A protein surface rich in leucine, methionine and proline offers a partner few hydrogen bonds by which to find its register. Recognition must depend largely on shape, although methionine is flexible and one hydrocarbon surface can resemble another. Such was the problem posed by a site on a bacterial coenzyme Q-binding protein of the COQ10 START domain family. All structures and changes in binding described here came from calculation, not experiment.

Target sequence: MANVTVYRTIHSPIEKVWESWDDFGGIYKFNPNLKHSRLIDGSQATGAGAKRQCDISDGKNWIREEVLEYVPHKSMKINIYEGTMPLKSAIATLRFRRVTANRTEVSMAMDFEPKMGLLGKLMLPMMKPKFRGMLNSLLEGNDAFVTQGQLANAV

The starting design was an 87-residue minibinder: SLSGSDLTPEERARLEEMLADLRQLENMAADEGEDEALDGVRRAIRVAEALLDGDEDYDYDEVDLEFAAIFLNVSAADIRAYKAFFQ

Structure prediction before any mutation:
Amino acid sequence: MANVTVYRTIHSPIEKVWESWDDFGGIYKFNPNLKHSRLIDGSQATGAGAKRQCDISDGKNWIREEVLEYVPHKSMKINIYEGTMPLKSAIATLRFRRVTANRTEVSMAMDFEPKMGLLGKLMLPMMKPKFRGMLNSLLEGNDAFVTQGQLANAV
Amino acid sequence: SLSGSDLTPEERARLEEMLADLRQLENMAADEGEDEALDGVRRAIRVAEALLDGDEDYDYDEVDLEFAAIFLNVSAADIRAYKAFFQ
């Protein structure tokens, strides 16, 4: 079992930061690692049981995610339950903390088990930096989206 | 005992595809300077080669047997997922 956690303080009220993540099917708007995302299986738009598919920027890979735990303005636990990534299991946990009225700390932790047993464990030193980079880019994109209205991949 | 003469045509084809993918992972690990990952991938490559060549004299230790079990039970798609993940 491996873990990666990233943090970012965003100069925005917690309600506005939360609202951007609560648009569960809309994560592609601020996640530069994605080409697109959408709600799937007729799922509800938000809350526990919401489901989305995220299509990776390479146009070939994808993941499917379901909200397992949902505490408004505090946390979301998301199961990455299917996809083309080299993961046997993966859980992403978002946490939100009001630092001041206009400053919010977002943390994103990913707990995962790699595919292919021993070979996957040998790859962990290479996997962790890649995940850390992807998660940091996601939080940077969220910051720009929330504070400036900037969409990801607007080149 | 593990022998290449015991591989089905399907197992052989799968293992050959996996070996090609493992060589690409070797290059990625070398480029990243991850010495333990590199050594592990090279060991996995030697096991895959021994299985394909039917090398009855290859002395499999416990780790080699774990790699052999992985190769006989995992799809090439799993290795390709790692390749895509790293680049």

This design had no reliably modelled position on the target. Each mutant was made from, and compared with, the best design so far, called the parent. Mutated positions always belong to the binder.

## Mutant 1

D to Q at position 78 and A to S at position 81 reduced predicted binding. These mutations removed a charge and added a hydroxyl in the binder's fourth helix. Neither parent nor mutant docked convincingly, so contacts could not explain the difference.

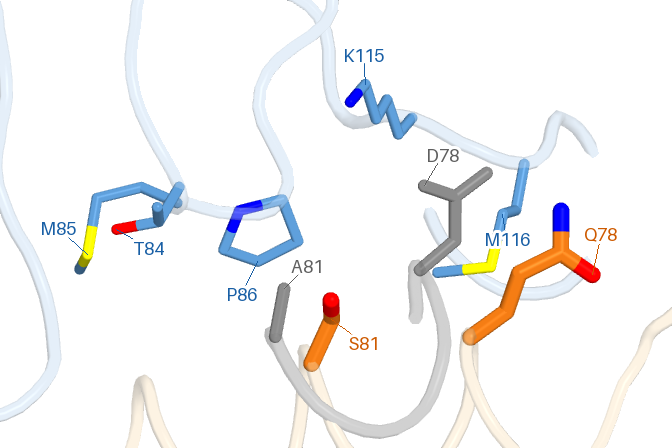
Positions 78 (D to Q) and 81 (A to S) beside target T84, M85, P86, K115 and M116, with old side chains gray, new ones orange and target residues blue. Each close-up shows one of several predicted models, with close polar atoms joined by dashes; the discussion ignores those that don't recur across predictions.

## Mutant 2

The calculation disfavored G to E at position 4, E to L at position 34 and F to V at position 86. Two mutations lay in loops and the last in the fourth helix. The binding mode remained undefined, and the starting design stayed the parent.

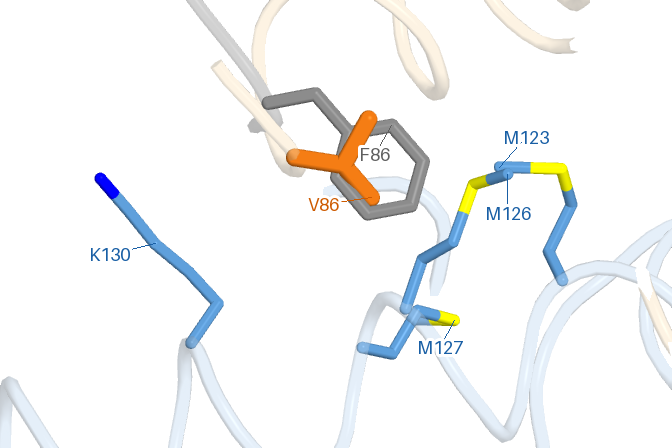
F to V at position 86, with target M123, M126, M127 and K130.

## Mutant 3

With V to E at position 63, F to L at position 71 and Y to M at position 82, predicted affinity rose sharply. A credible complex appeared, in which the binder's M82, in the fourth helix, lay against target P86, M116, M123 and M127. A flexible, nonpolar side chain plausibly suited this methionine cluster better than a rigid phenol. The binder's E63 and L71, in the third helix, made no persistent target contact, but the three effects were not separated. This mutant became the parent.

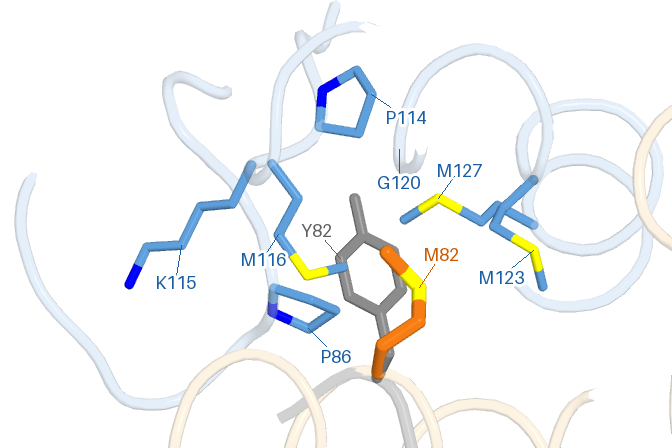
Y to M at position 82, with target P86, P114, K115, M116, G120, M123 and M127.

## Mutant 4

F to L at position 67 was predicted to strengthen binding. From the third helix, phenylalanine had touched target L118 and L119; leucine retained both and added L122. The binder's L22 and I70 also gained contacts with target L119 and L118, respectively, while its A37 lost target M123. The smaller side chain may have let the helices nest more closely. The mutation was kept.

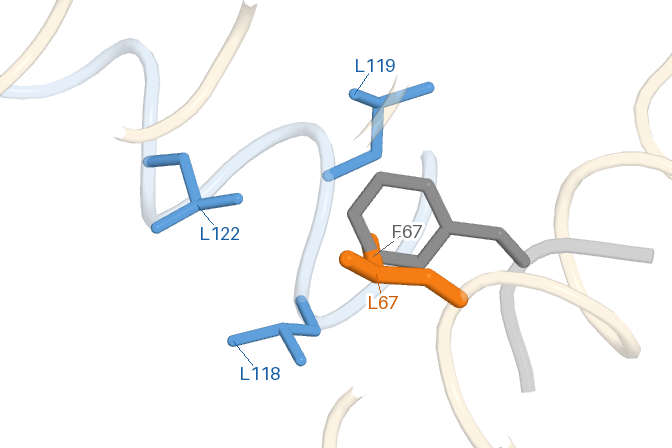
F to L at position 67, with target L118, L119 and L122.

## Mutant 5

L to I at position 67 greatly reduced predicted binding. Where leucine had met target L118, L119 and L122, its isomer left no dependable complex. Isoleucine branches next to the backbone, unlike leucine or phenylalanine, which suggested that shape mattered here beyond hydrophobicity. The parent retained L67.

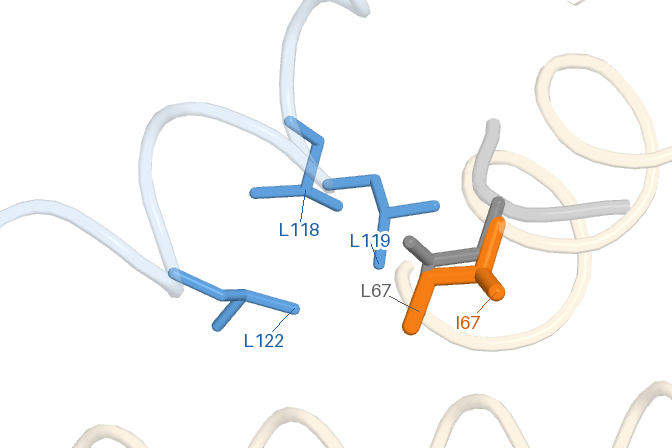
L to I at position 67, with target L118, L119 and L122.

## Mutant 6

Together, L to R at position 25, E to N at position 66 and I to V at position 70 were expected to reduce affinity severely. The binder's L25 had grazed target M123, its E66 had rested on target L118, and its I70 had spanned target M116 through L119. None of the replacements held a contact. The binder shifted, bringing its D6 against target L118 and into a salt bridge with target K121, an apparently poor exchange for the lost packing. The mutant was discarded.

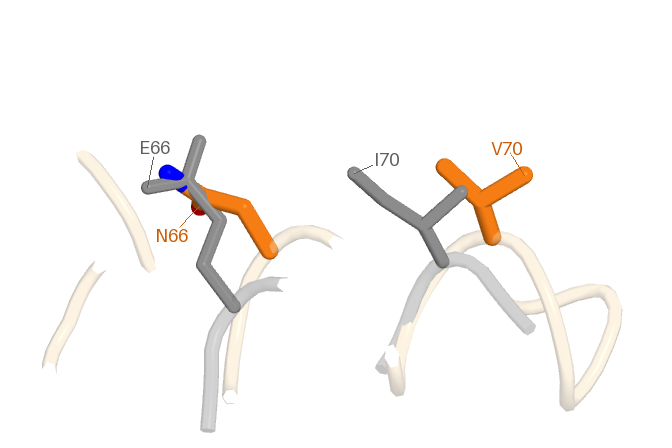
I to V at position 70 and E to N at position 66, with the parent superimposed on the mutant's pose and no target residue near enough to draw.

## Mutant 7

I to Q at position 79 left predicted binding essentially unchanged. Isoleucine, in the fourth helix, had touched target M116, whereas glutamine had no lasting partner. The binder's M82 also lost target M123 and M127, while its M28 gained target M126. The isoleucine contact seemed dispensable, but the parent was retained.

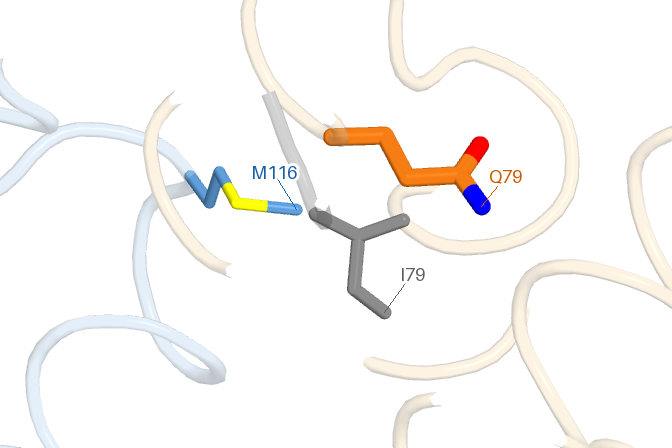
I to Q at position 79, with target M116.

## Mutant 8

Predicted affinity fell steeply with E to K at position 63 and E to Y at position 66. Both glutamates lay against target L118 in the parent, presumably through their methylene groups, and the mutant had no well-defined pose. Charge reversal, aromatic bulk or both could have been responsible. Neither mutation was kept.

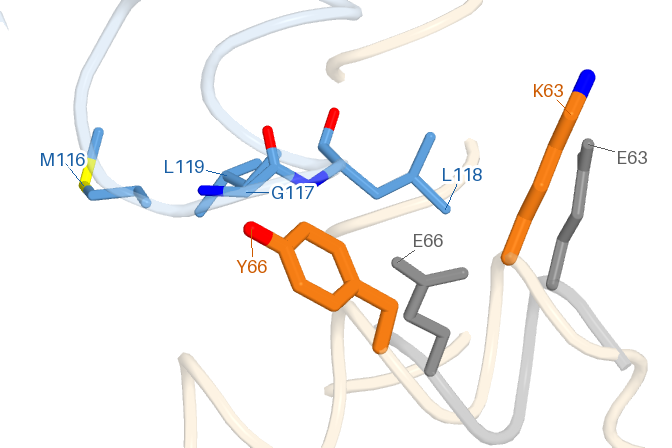
E to K at position 63 and E to Y at position 66, overlaid on the parent's pose with target M116, G117, L118 and L119.

## Mutant 9

L to K at position 25 was predicted to weaken binding. This first-helix leucine had only brushed target M123, yet the binder moved when it was replaced. Its A29 and E34 left target M126, and its Y60 and L65 met target L122. Since the arginine-bearing mutant 6 had also moved, L25 may have supported nonpolar packing that tolerated a positive charge poorly. Leucine stayed.

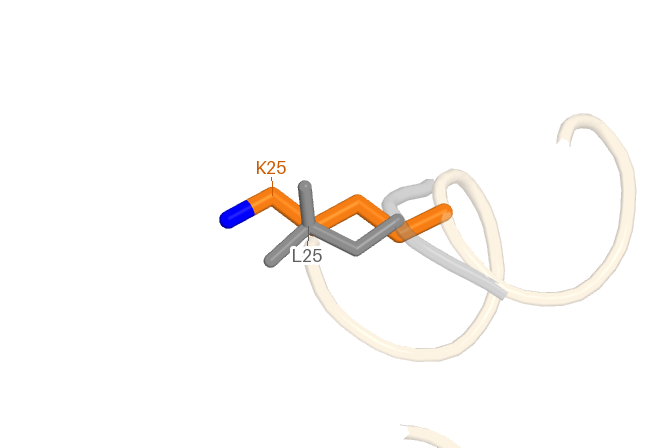
L to K at position 25, with the parent superimposed on the mutant's pose and no target residue within drawing range.

## Mutant 10

E to D at position 32, E to R at position 63 and D to E at position 78 were strongly disfavored by the calculation. In the parent, E32 formed a salt bridge with target K130, E63 touched target L118, and D78 paired with target K115 while resting on M116. The mutant could not be placed with confidence and was dropped. Altered side-chain lengths might have spoiled the ion pairs, although this mutant also shared a charge reversal at position 63 with mutant 8.

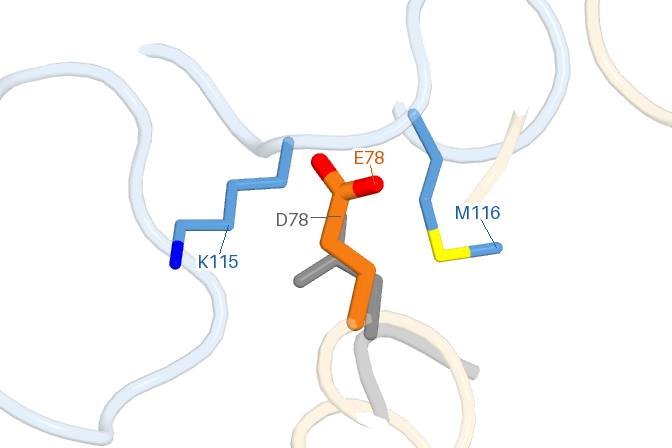
D to E at position 78, with target K115 and M116.

## Mutant 11

I to W at position 79 improved predicted binding. The indole kept the contact with target M116 and extended to L119, although a few contacts elsewhere lapsed, including that of the binder's M82 with target P86. Given the indifference to glutamine, the benefit probably came from reaching additional nonpolar surface. This mutant became the parent.

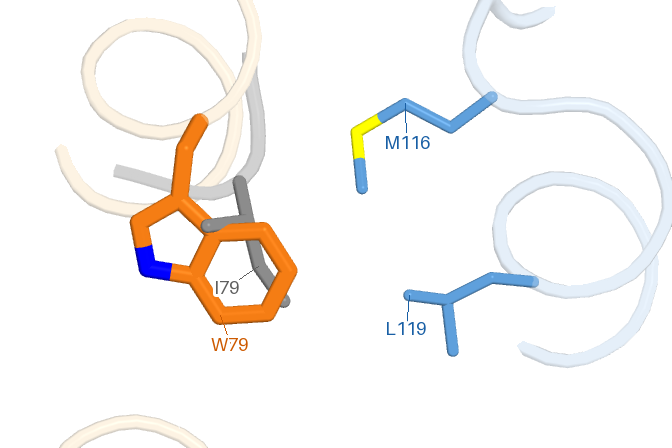
I to W at position 79, with target M116 and L119.

## Mutant 12

A to I at position 29, E to N at position 34 and F to Y at position 85 caused a large fall in predicted affinity. The binder's I29 still touched target M126, but its N34 kept only P125 of the target pair P125 and M126. Its Y85 retained target P86, M127 and F131, lost M85, and traded packing on K130 for a backbone hydrogen bond. A hydroxyl may have been unwelcome in this nonpolar patch, but no single mutation could be blamed. All were discarded.

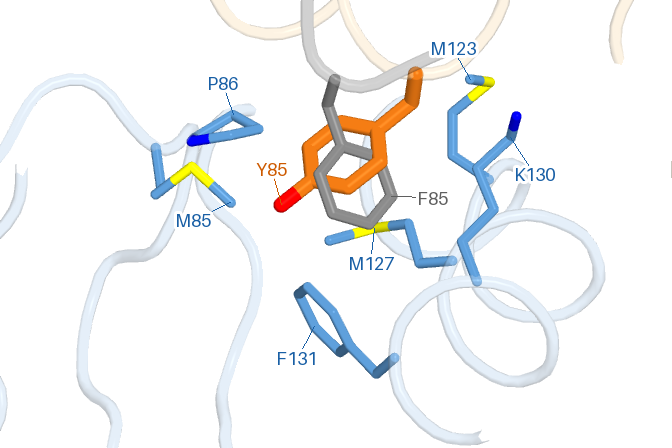
F to Y at position 85, with target M85, P86, M123, M127, K130 and F131.

## Mutant 13

E to D at position 34 was expected to reduce affinity greatly. The loop glutamate had lain across target P125 and M126, whereas aspartate only skimmed P125. The binder's A29 and A37 also lost target M126, and its V41 lost M123, despite gains along the fourth helix. With charge conserved, the missing methylene was a likely cause, consistent with the equally short asparagine in mutant 12. E34 was retained.

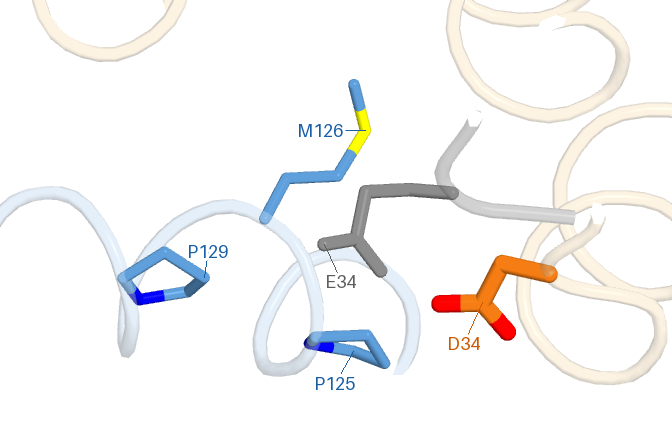
E to D at position 34, with target P125, M126 and P129.

## Mutant 14

F to L at position 85 made no appreciable difference to predicted binding. Leucine preserved the contacts with target P86, M127, K130 and F131, giving up only M85. The patch apparently accepted a sizeable hydrophobe without requiring a ring. The parent kept F85.

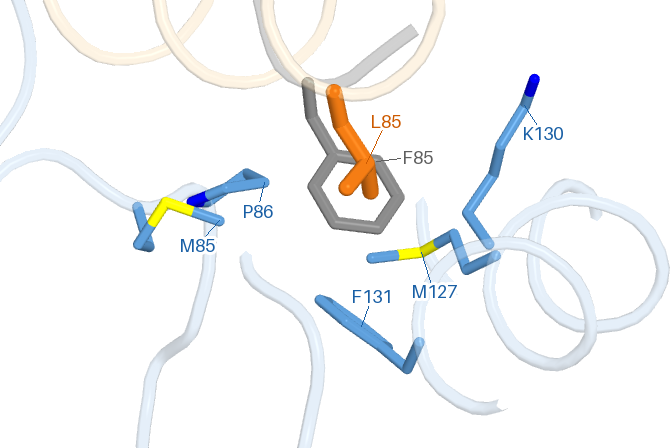
F to L at position 85, with target M85, P86, M127, K130 and F131.

## Mutant 15

E to F at position 66 and L to W at position 67 were predicted to weaken binding drastically. The original pair had covered target L118, L119 and L122, and no reliable complex survived their replacement. Two adjacent aromatics may have overcrowded this ridge, in keeping with the earlier preference for leucine over phenylalanine at position 67. The mutant was rejected.

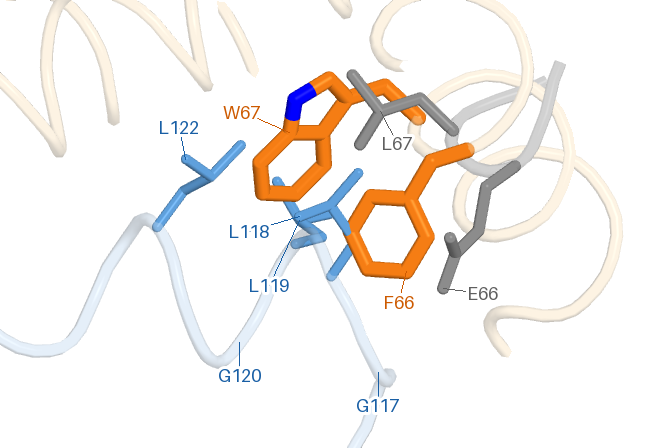
L to W at position 67 and E to F at position 66, overlaid on the parent's pose with target G117, L118, L119, G120 and L122.

## Mutant 16

Predicted affinity rose with A to N at position 84. Both side chains, in the fourth helix, made only glancing contact with target N61, so the contacts did not explain the gain. The mutation was carried forward.

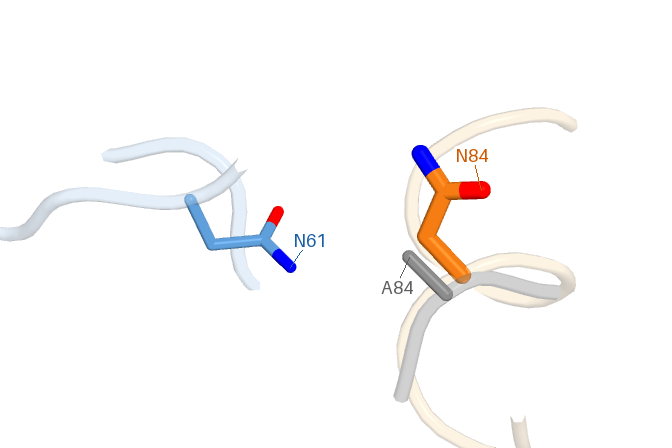
A to N at position 84, with target N61.

## Mutant 17

A to R at position 37 and F to L at position 86 were expected to enhance affinity. In the second helix, alanine had touched target M126; arginine instead lay along target P125 and P129, presumably using its aliphatic stem. The binder's L86 kept target M123, M126 and M127 but lost K130. Meanwhile its L25 moved from target M123 to M126, and its E34 left P125. Either mutation could have supplied the gain, and both were kept.

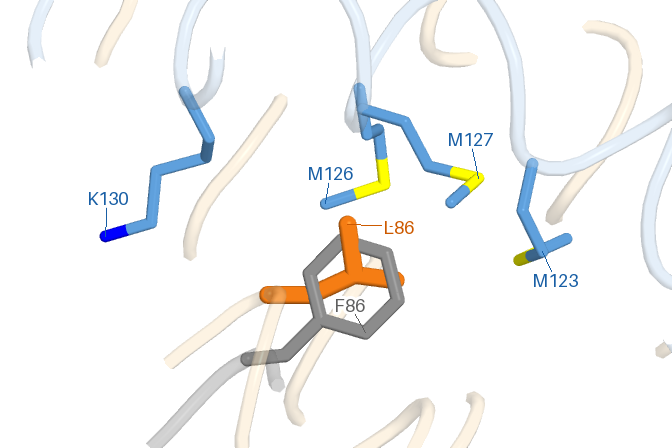
F to L at position 86, with target M123, M126, M127 and K130.

## What the site favored

Mutant 17 was the best design overall, with a confidently modelled interface and far stronger predicted binding than the start. It combined the mutations of mutants 3, 4, 11, 16 and 17.

Final sequence: SLSGSDLTPEERARLEEMLADLRQLENMAADEGEDERLDGVRRAIRVAEALLDGDEDYDYDEEDLELAAILLNVSAADWRAMKNFLQ

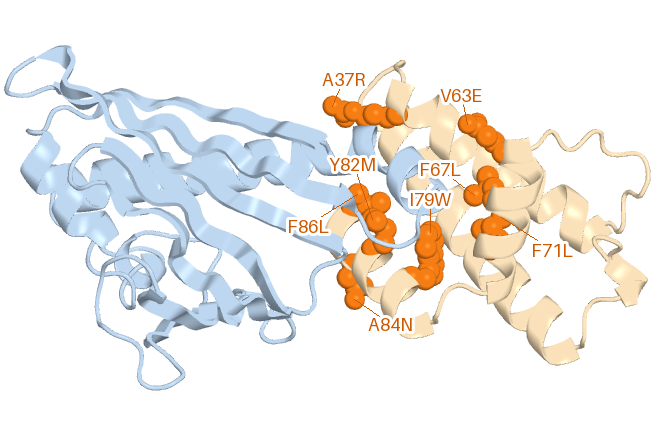
The final complex, with the target pale blue, the binder pale orange and side chains that differ from the start as orange spheres.

The predictions favored two main nonpolar surfaces on the binder. In the third helix, L67, I70 and L71 covered the target's ridge of L118, L119 and L122, with leucine the best residue tried at position 67. In the fourth, W79 bridged target M116 and L119, flexible M82 and L86 met the methionine cluster, and position 85 accepted phenylalanine or leucine against target P86, M127 and F131.

At the margins, the calculations favored a nonpolar L25, the pairing of R37 with L86, and N84 for no evident reason. They also supported retaining E63 and E66 beside target L118 and D78 opposite target K115, although these were replaced only in combinations. The changes to avoid were isoleucine at position 67, positive charge at position 25 and aspartate in place of E34, even though that glutamate no longer touched the target in the final model. Combinations that put aromatic bulk at position 66 or positive charge at position 63 were also strongly disfavored.